# Reading a Nanobody Interface on CheW

The target is the purine-binding chemotaxis protein CheW from Rhodobacterales, and the binder is a nanobody. Residues are numbered sequentially along each chain.

Target sequence: MWQPWPAGRLPNGLNGNRQHKGMRMTKASRQSSSYEMVLIFRLSGEAFAISVSRVHEILDPIPVTEVPNATAFAPALVNVRGAIVPLIDIRQRLRMQPERPSNSTRLVVLELPVAGIPTRLAIMTDAVEEVAETDISALEPIPDLGSRWPEQYVSGVIRHGSDLAIFLDTENLFCPDPERAA

Starting nanobody: QVQLVESGGGLVQAGGSLRLSCAASRRFFSIFKVAWFRQAPGKEREFVAKISSSGSGTTYGDSVKGRFTISRDKGKNTVYLQMDSLKPEDTAVYYCAAGLSDSGLEPPGEPGYWGQGTQVTVSS

The two are predicted to dock like this:
């Protein structure tokens, strides 16, 4: 009546030589190693990821108010249920071209520290695809297929099924960088 | 893989009420739009209700409109389906599903995440 697992599957199949006893499962590795929920989204067909812990909410597109003489960092504003939130142009920082809105366009409202102060800001994405769990302490290096992404804005690469997503460094990406703010 | 967990199913007499719950860990749920689907034996899966991430946008299937109410708590960690005036034809396995876009939660779209389901049986 009790059905065991097929022969060779348990108790040591999946955990055999890939046991956490390796580099990721030391006490220090466990505290610095973390599985995070990441949001996968698209910009110009490329897949990107950010930690869901930085995501406040995801909305359909709402009217954008461009700010005359604004910096490239915060060229526009959006009204999120009465709160005025800067719309950040991460495409420029990622060396990407603007895109026109479509049915899949989503506004991602983020909350993260800027100069140590919790700050709400938004980005416009071409699509928001899914949330996945990933080990951000084990990010893979970016494939050497051309250095399209500035290194300071990228933490690594995440494998997601048959797809790859670029894990963004939100701390650097949204920081007013003196190199670029000039 | 993150799992959604439904609860609150059971056996109830016609005309009675049940409240289903759908929960997930962490802030995962707060950014998701959530829907309930149901599947009776020998039938295709049917859309029941949908709620926006903010909780203010709700949509109901025609067969349950006026009898069922979908809601989510202030923390947005749990979504509820209040089912009143239950009928034997409401008997089904009820599934919670979550997606980041409305198209994933409306036919022919497919939600990104599903629970294992909870049985609701309405006796006459």
């Amino acid at each position: 009546m009790w059905q065991p697992w097929p022969a060779g599957r348990l108790p040591n199949g999946l955990n055999g030589n890939r046991q956490h006893k390796g580099m990721r499962m030391t006490k220090a590795s466990r505290q610095s190693s973390s599985y995070e929920m990441v949001l996968i989204f698209r910009l110009s067909g490329e897949a990107f990821a950010i930690s869901v812990s930085r995501v406040h909410e995801i909305l359909d597109p709402i009217p954008v108010t461009e700010v005359p003489n604004a910096t490239a960092f915060a060229p526009a504003l959006v009204n999120v249920r009465g709160a005025i939130v800067p719309l950040i142009d991460i495409r420029q920082r990622l060396r990407m071209q603007p895109e026109r809105p479509s049915n899949s366009t989503r506004l991602v409202v983020l909350e993260l520290p800027v100069a140590g102060i919790p700050t709400r800001l938004a980005i416009m994405t071409d699509a928001v695809e899914e949330v996945a769990e990933t080990d951000i302490s084990a990010l893979e290096p970016i494939p050497d297929l051309g250095s399209r992404w500035p290194e300071q804005y990228v933490s690594g690469v995440i494998r997601h099924g048959s797809d790859l997503a670029i894990f963004l460094d939100t701390e650097n990406l949204f920081c007013p960088d003196p190199e670029r703010a000039a | 893989q993150v799992q959604l967990v439904e609860s609150g199913g059971g056996l109830v007499q016609a005309g009675g009420s049940l409240r289903l719950s759908c929960a997930a860990s962490r802030r995962f749920f707060s950014i998701f739009k959530v829907a309930w689907f149901r599947q009776a034996p020998g039938k295709e899966r049917e859309f029941v209700a949908k709620i926006s991430s903010s909780g203010s946008g709700t949509t109901y299937g025609d067969s349950v409109k006026g009898r069922f109410t979908i809601s989510r708590d202030k923390g947005k960690n749990t979504v509820y389906l209040q089912m009143d005036s239950l009928k034997p034809e409401d008997t089904a396995v009820y599934y919670c599903a979550a997606g980041l876009s409305d198209s994933g939660l409306e036919p022919p779209g497919e939600p990104g995440y599903w629970g294992q389901g909870t049985q609701v049986t309405v006796s006459s």

Every structure and every binding outcome described here is computed; none has been measured in a laboratory.

## CDR1 and the first residues of CDR3

The first variant joins F32L + S101I. In the starting design, binder F32 in CDR1 packs against target V131, while binder S101 in CDR3 only grazes target R106. The pair comes out behind in the prediction, so the starting design remains the running best. The model gives no dependable placement for either new side chain, so the contacts cannot say why, or which edit matters more.

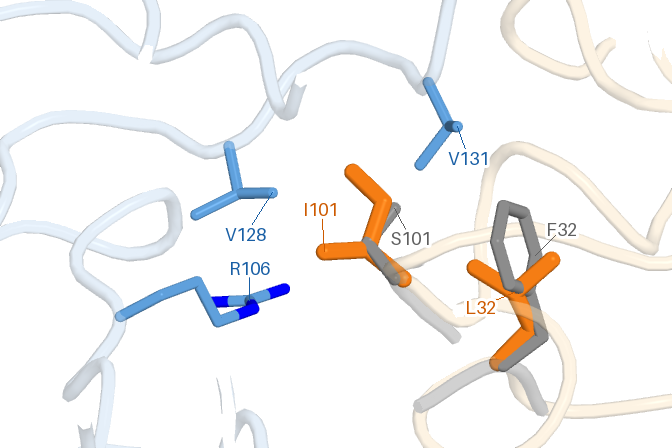
Close-up of F32L + S101I, with the old side chains in gray, the new ones in orange and target residues R106, V128 and V131 in blue. Dashes in these pictures mark polar contacts in a single prediction; the text goes by what most predictions agree on, which may be fewer bonds.

F29L is a single edit, also in CDR1. Binder F29 makes no lasting contact with the target. The edit is predicted to be beneficial, and L29 is carried forward. L29 does not touch the target either, but the pose shifts: binder R45 now packs on target W5 and binder W114 on target L10, while binder L100 gives up its packing on V131. An indirect effect seems likely, though these contacts do not establish one.

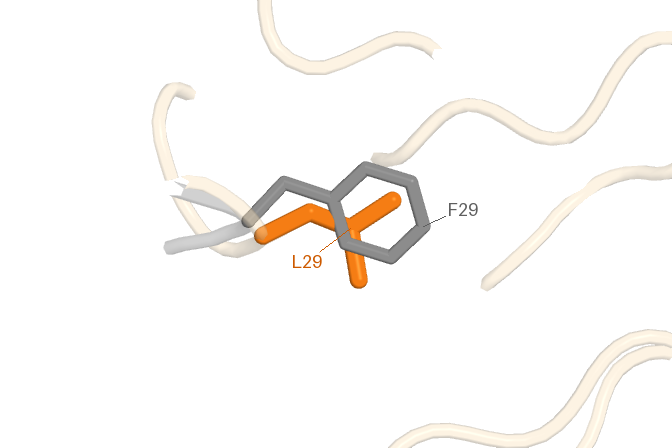
Close-up of F29L, where no target residue is close enough to be drawn.

## CDR2 and the end of CDR3

The next variant pairs S54H + G112R. Binder S54, in CDR2, brushes target R81; binder G112, late in CDR3, has no steady partner. Together the edits are predicted to be advantageous, and both join the running best. H54 now packs on R81 and R112 lies against target E130, while the recent R45 and W114 contacts disappear. A positive arginine beside an acidic glutamate is a plausible source of the gain, but the two edits are not separated here.

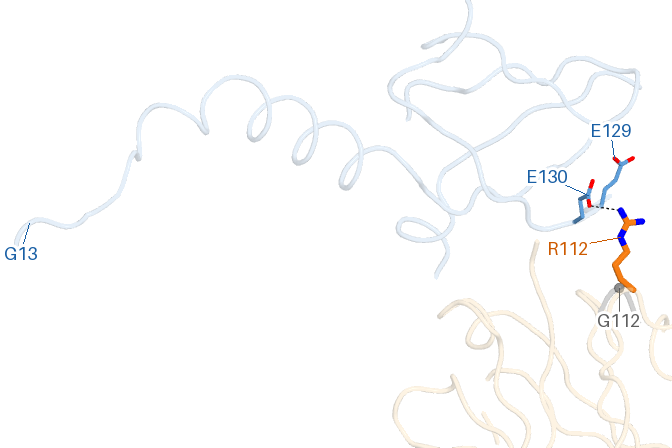
Close-up of G112R, with target residues G13, E129 and E130.

I31S + H54Y alters two established contacts. Binder I31, in CDR1, packs among target V52, V55 and I58, and H54 packs on R81. The variant is predicted to be strongly damaging, and the running best stands. Neither new side chain can be placed with confidence. Small, polar serine is probably a poor substitute for isoleucine among three nonpolar residues, though the tyrosine may share the blame.

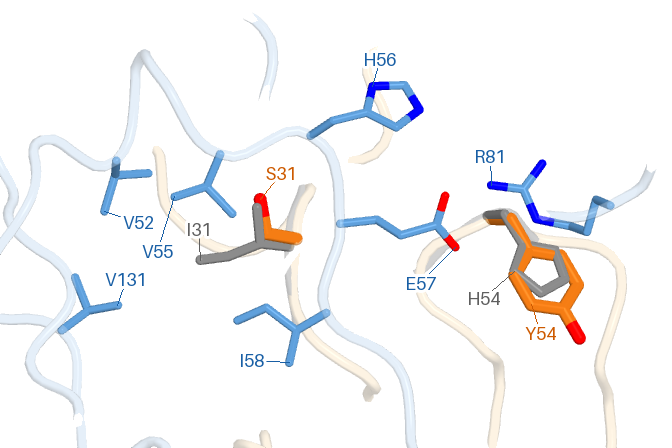
Close-up of I31S + H54Y, with target residues including V52, V55, I58 and R81.

F28L + R112Y spans both ends of the interface. Binder F28, in CDR1, packs on target V131, and R112 packs on E130. This variant comes out behind in the prediction and is set aside. The binder settles into a different pose, in which L28 packs on M37 and V52 while Y112 merely skims V128 and E129. Tyrosine lacks the positive charge that suits this acidic stretch, which may contribute.

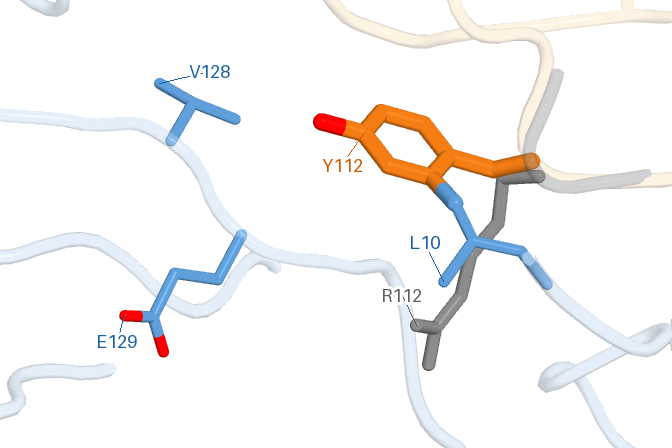
Close-up of R112Y, with target residues L10, V128 and E129.

## The CDR1 face

F28W + I31H changes two neighbors in CDR1. As before, F28 packs on V131, and I31 on V52, V55 and I58. The prediction is heavily deleterious, so both original residues stay. No trustworthy position emerges for either replacement. Histidine is more polar than isoleucine and probably fits this nonpolar patch less well, but the tryptophan's share is unknown.

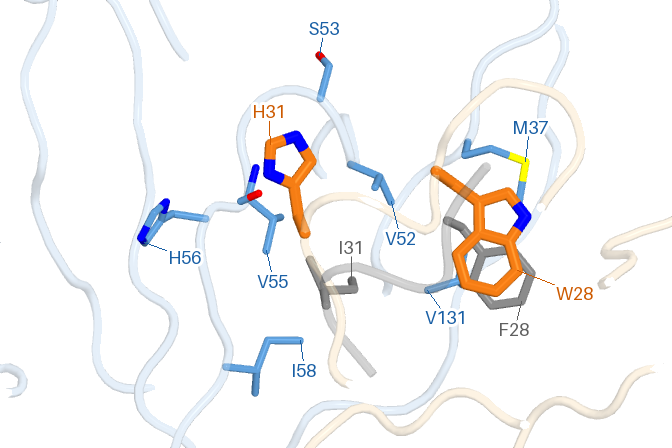
Close-up of F28W + I31H, with target residues including M37, V52, V55, I58 and V131.

A triple variant, F28Y + I31N + K33R, touches the same face. F28 and I31 have the contacts just described, and the side chain of binder K33 hydrogen-bonds to the backbone of target I58. It too falls far behind in the prediction, leaving the running best unchanged. The new side chains have no reliable placement. Asparagine brings a polar amide to a site lined by nonpolar residues, a likely handicap, though three edits arrive at once.

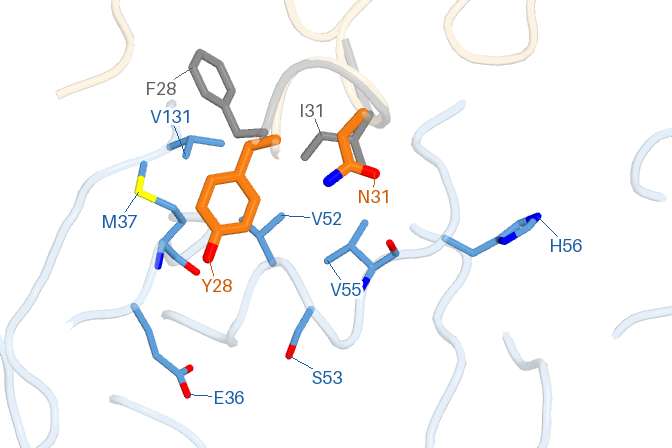
Close-up of F28Y + I31N, with target residues including M37, V52, V55 and V131.

R26Y + Y113R links the start of CDR1 to the end of CDR3. Binder R26 packs on target M37 and forms a salt bridge with target E133; the side chain of binder Y113 hydrogen-bonds to the backbone of V131. The swap is predicted to be severely damaging and is not kept. Neither replacement is confidently positioned. Tyrosine cannot provide the positive charge that pairs with E133, which may be part of the cost.

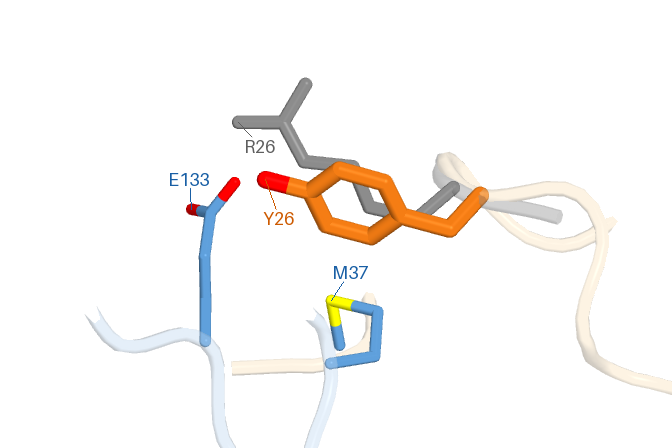
Close-up of R26Y, with target residues M37 and E133.

## Position 112 beside the acidic strand

H54S + S103T + R112Q edits three contact residues. H54 packs on R81, binder S103 in CDR3 hydrogen-bonds to target R106, and R112 packs on E130. The variant comes out behind, and the running best keeps all three residues. S54 only grazes E57 and R81, and T103 only grazes R106. The side chain of Q112 does hydrogen-bond to the backbone of E129, but glutamine is neutral, so it cannot replace arginine's charge beside the glutamates.

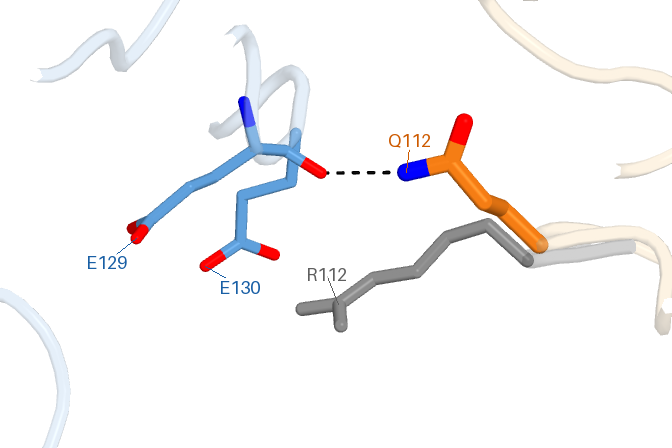
Close-up of R112Q, with target residues E129 and E130.

R112F tests this position alone, again starting from an arginine that packs on E130. It is predicted to be deleterious, and R112 remains. This happens even though F112 packs on V128, E129 and E130, and H54 gains a hydrogen bond to R81 in the shifted pose. The extra packing apparently does not repay the loss of a positive charge next to two acidic residues.

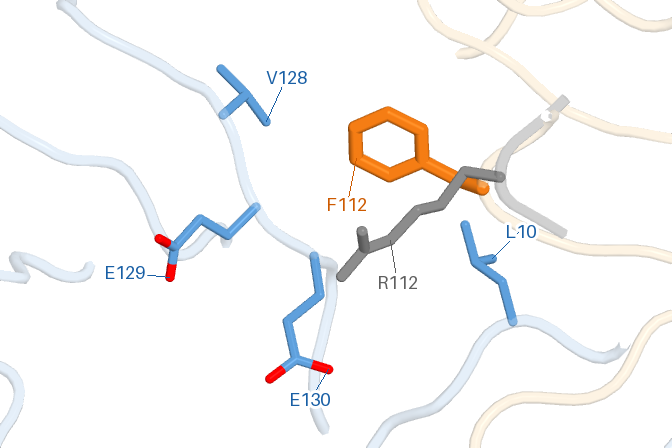
Close-up of R112F, with target residues L10, V128, E129 and E130.

## The CDR3 contact with the strands

F32L + L100F + S101V returns to two positions edited earlier and adds a third. F32 packs on V131, L100 on V128 and E130, and S101 on R106. The combination is predicted to be beneficial, and all three edits are carried forward. F100 now reaches L39, I58, V128, E130 and V131, while V101 packs on I58, L59, D60 and R106. L32 has no steady contact; Y113 gains packing on V131, and R112 loses its packing on E130. The larger aromatic ring and the nonpolar valine probably cover more of the surface, though their shares cannot be divided.

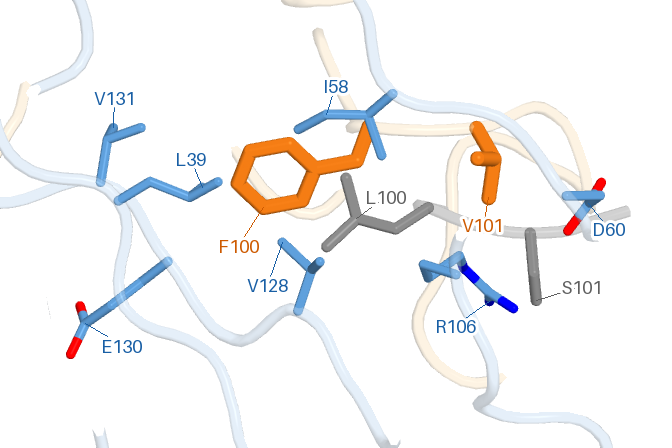
Close-up of L100F + S101V, with target residues including I58, D60, R106, V128 and V131.

K33P + P107D edits one residue in CDR1 and one in CDR3, neither of which now has a steady target contact. The pair comes out ahead in the prediction and enters the running best. Both new residues also stay clear of the target. Around them the pose shifts: binder V2, in the framework, moves from V131 to M37, S103 hydrogen-bonds to D60, and F100 releases L39 and V131. With contacts both won and lost, the interface does not explain the gain.

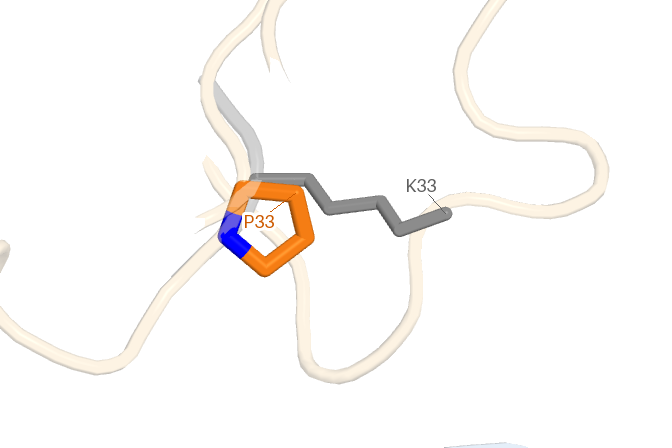
Close-up of K33P, where no target residue is close enough to be drawn.

R26D reverses a charge in CDR1. In the current pose, R26 only skims S32, Y35, M37 and E133 of the target. The edit is predicted to be neutral, and the running best keeps R26. D26 grazes M37 alone. A side chain held this loosely probably contributes little, so even a change of charge has little effect.

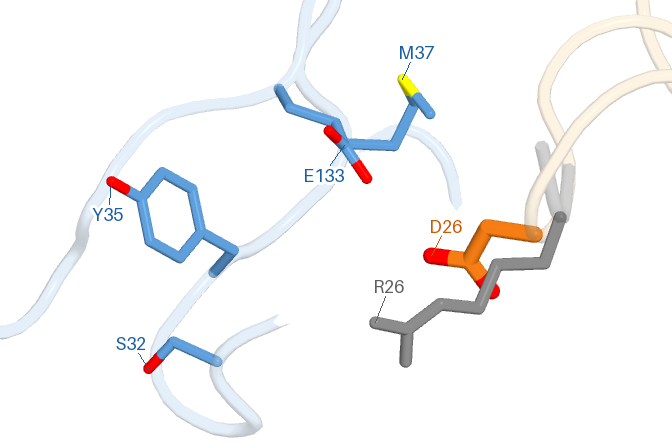
Close-up of R26D, with target residues S32, Y35, M37 and E133.

## Position 100 and its neighbors

S30M + F100V combines CDR1 with CDR3. Binder S30 lightly touches target V52, and F100 packs on V128, E129 and E130. The prediction is strongly unfavorable, so neither edit is kept. M30 finds no steady partner, V100 packs on I58 and V128 but not the glutamates, and V2 loses M37. Valine is much smaller than phenylalanine and probably covers too little here, though S30M may add to the harm.

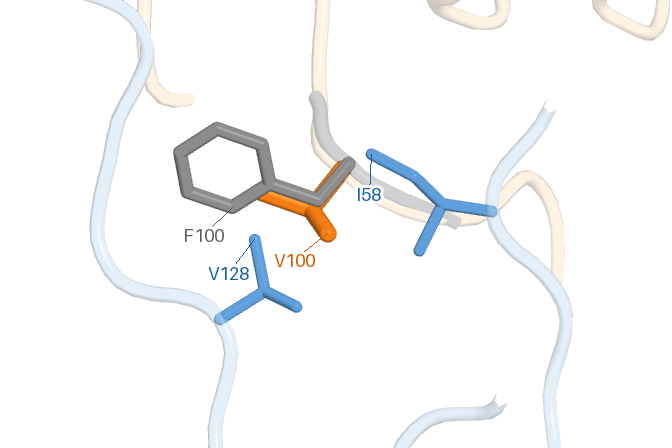
Close-up of F100V, with target residues I58 and V128.

F100Y changes that same aromatic residue alone, starting from the same three contacts. It is predicted to be tolerated, with no clear gain or loss, and F100 stays. Y100 keeps the packing, adds V131, and hydrogen-bonds through its side chain to the backbone of E129 and E130. The polar hydroxyl may simply be exchanging water for these new partners, leaving little net benefit.

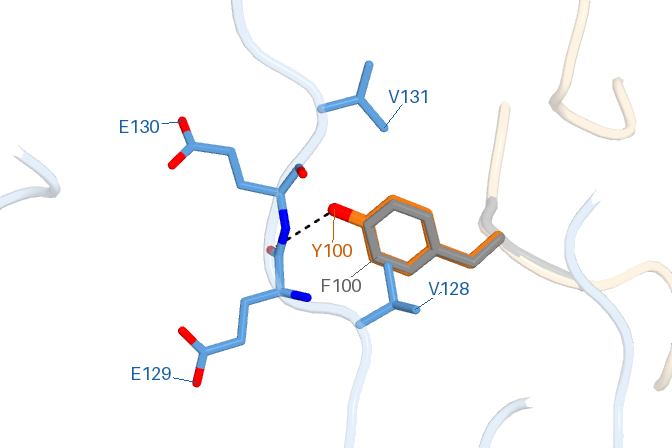
Close-up of F100Y, with target residues V128, E129, E130 and V131.

F28Y + I31L + V101I makes three modest changes of shape or polarity. F28 packs on M37 and V131, I31 on V52 and V55, and V101 on I58, L59, D60 and R106. Even so, the variant is predicted to be highly damaging, and the running best is unchanged. Y28 keeps both its contacts, L31 adds I58, I101 loses only D60, and V2 drops M37. These small differences do not account for so large a fall.

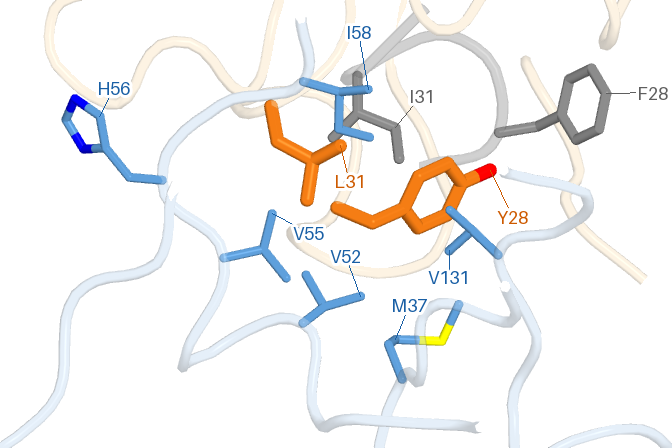
Close-up of F28Y + I31L, with target residues including M37, V52, V55, I58 and V131.

F100P + S103T alters two CDR3 residues. F100 packs on V128, E129 and E130, and S103 hydrogen-bonds to D60. The pair falls far behind in the prediction and is rejected. P100 just brushes V128 and E130, T103 only grazes D60, and V101 loses its packing on I58, L59 and D60. Proline has no aromatic ring to cover the strand, a likely part of the loss.

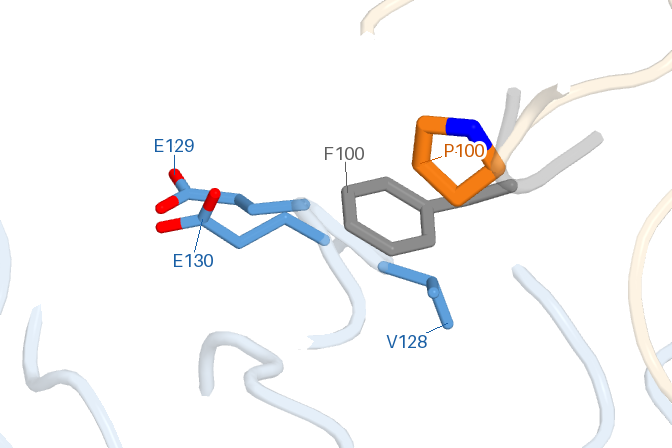
Close-up of F100P, with target residues V128, E129 and E130.

## The assembled interface

The overall best design carries F29L, F32L, K33P, S54H, L100F, S101V, P107D and G112R, and is predicted to be far better than the starting nanobody.

Final nanobody: QVQLVESGGGLVQAGGSLRLSCAASRRFLSILPVAWFRQAPGKEREFVAKISSHGSGTTYGDSVKGRFTISRDKGKNTVYLQMDSLKPEDTAVYYCAAGFVDSGLEDPGEPRYWGQGTQVTVSS

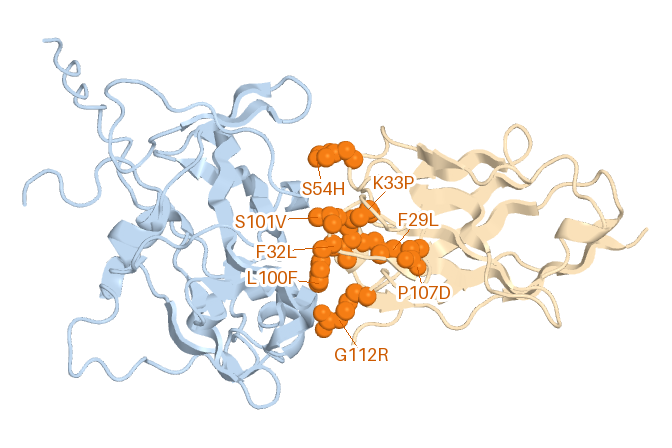
The whole final complex, with the target in pale blue, the binder in pale orange and the side chains that differ from the start as orange spheres.

## What this surface asks of a binder

The predictions favor a nonpolar CDR1 face. I31 sits against V52 and V55, and every variant replacing it, whether with serine, histidine, asparagine or leucine, falls far behind, though always in company. F28, against M37 and V131, also looks worth keeping, with the same caution.

Position 100 favors a broad aromatic side chain against V128, E129 and E130. Phenylalanine and tyrosine score alike; valine and proline appear only in strongly damaging variants. Beside it, valine at 101 suits the patch formed by I58, L59, D60 and R106.

Position 112 favors a positive charge, and here the evidence is cleanest: phenylalanine alone is predicted to be worse than arginine, which in the final model forms a salt bridge with E130. H54 against R81, S103 near D60 and Y113 at the V131 backbone also look worth preserving, although none was tested alone.

What to avoid, then, is polar substitution at 31, small side chains at 100 and loss of charge at 112. Position 26 appears permissive in the later pose. Finally, F29L shows that an edit without target contact can still improve the prediction, so residues behind the interface deserve testing too.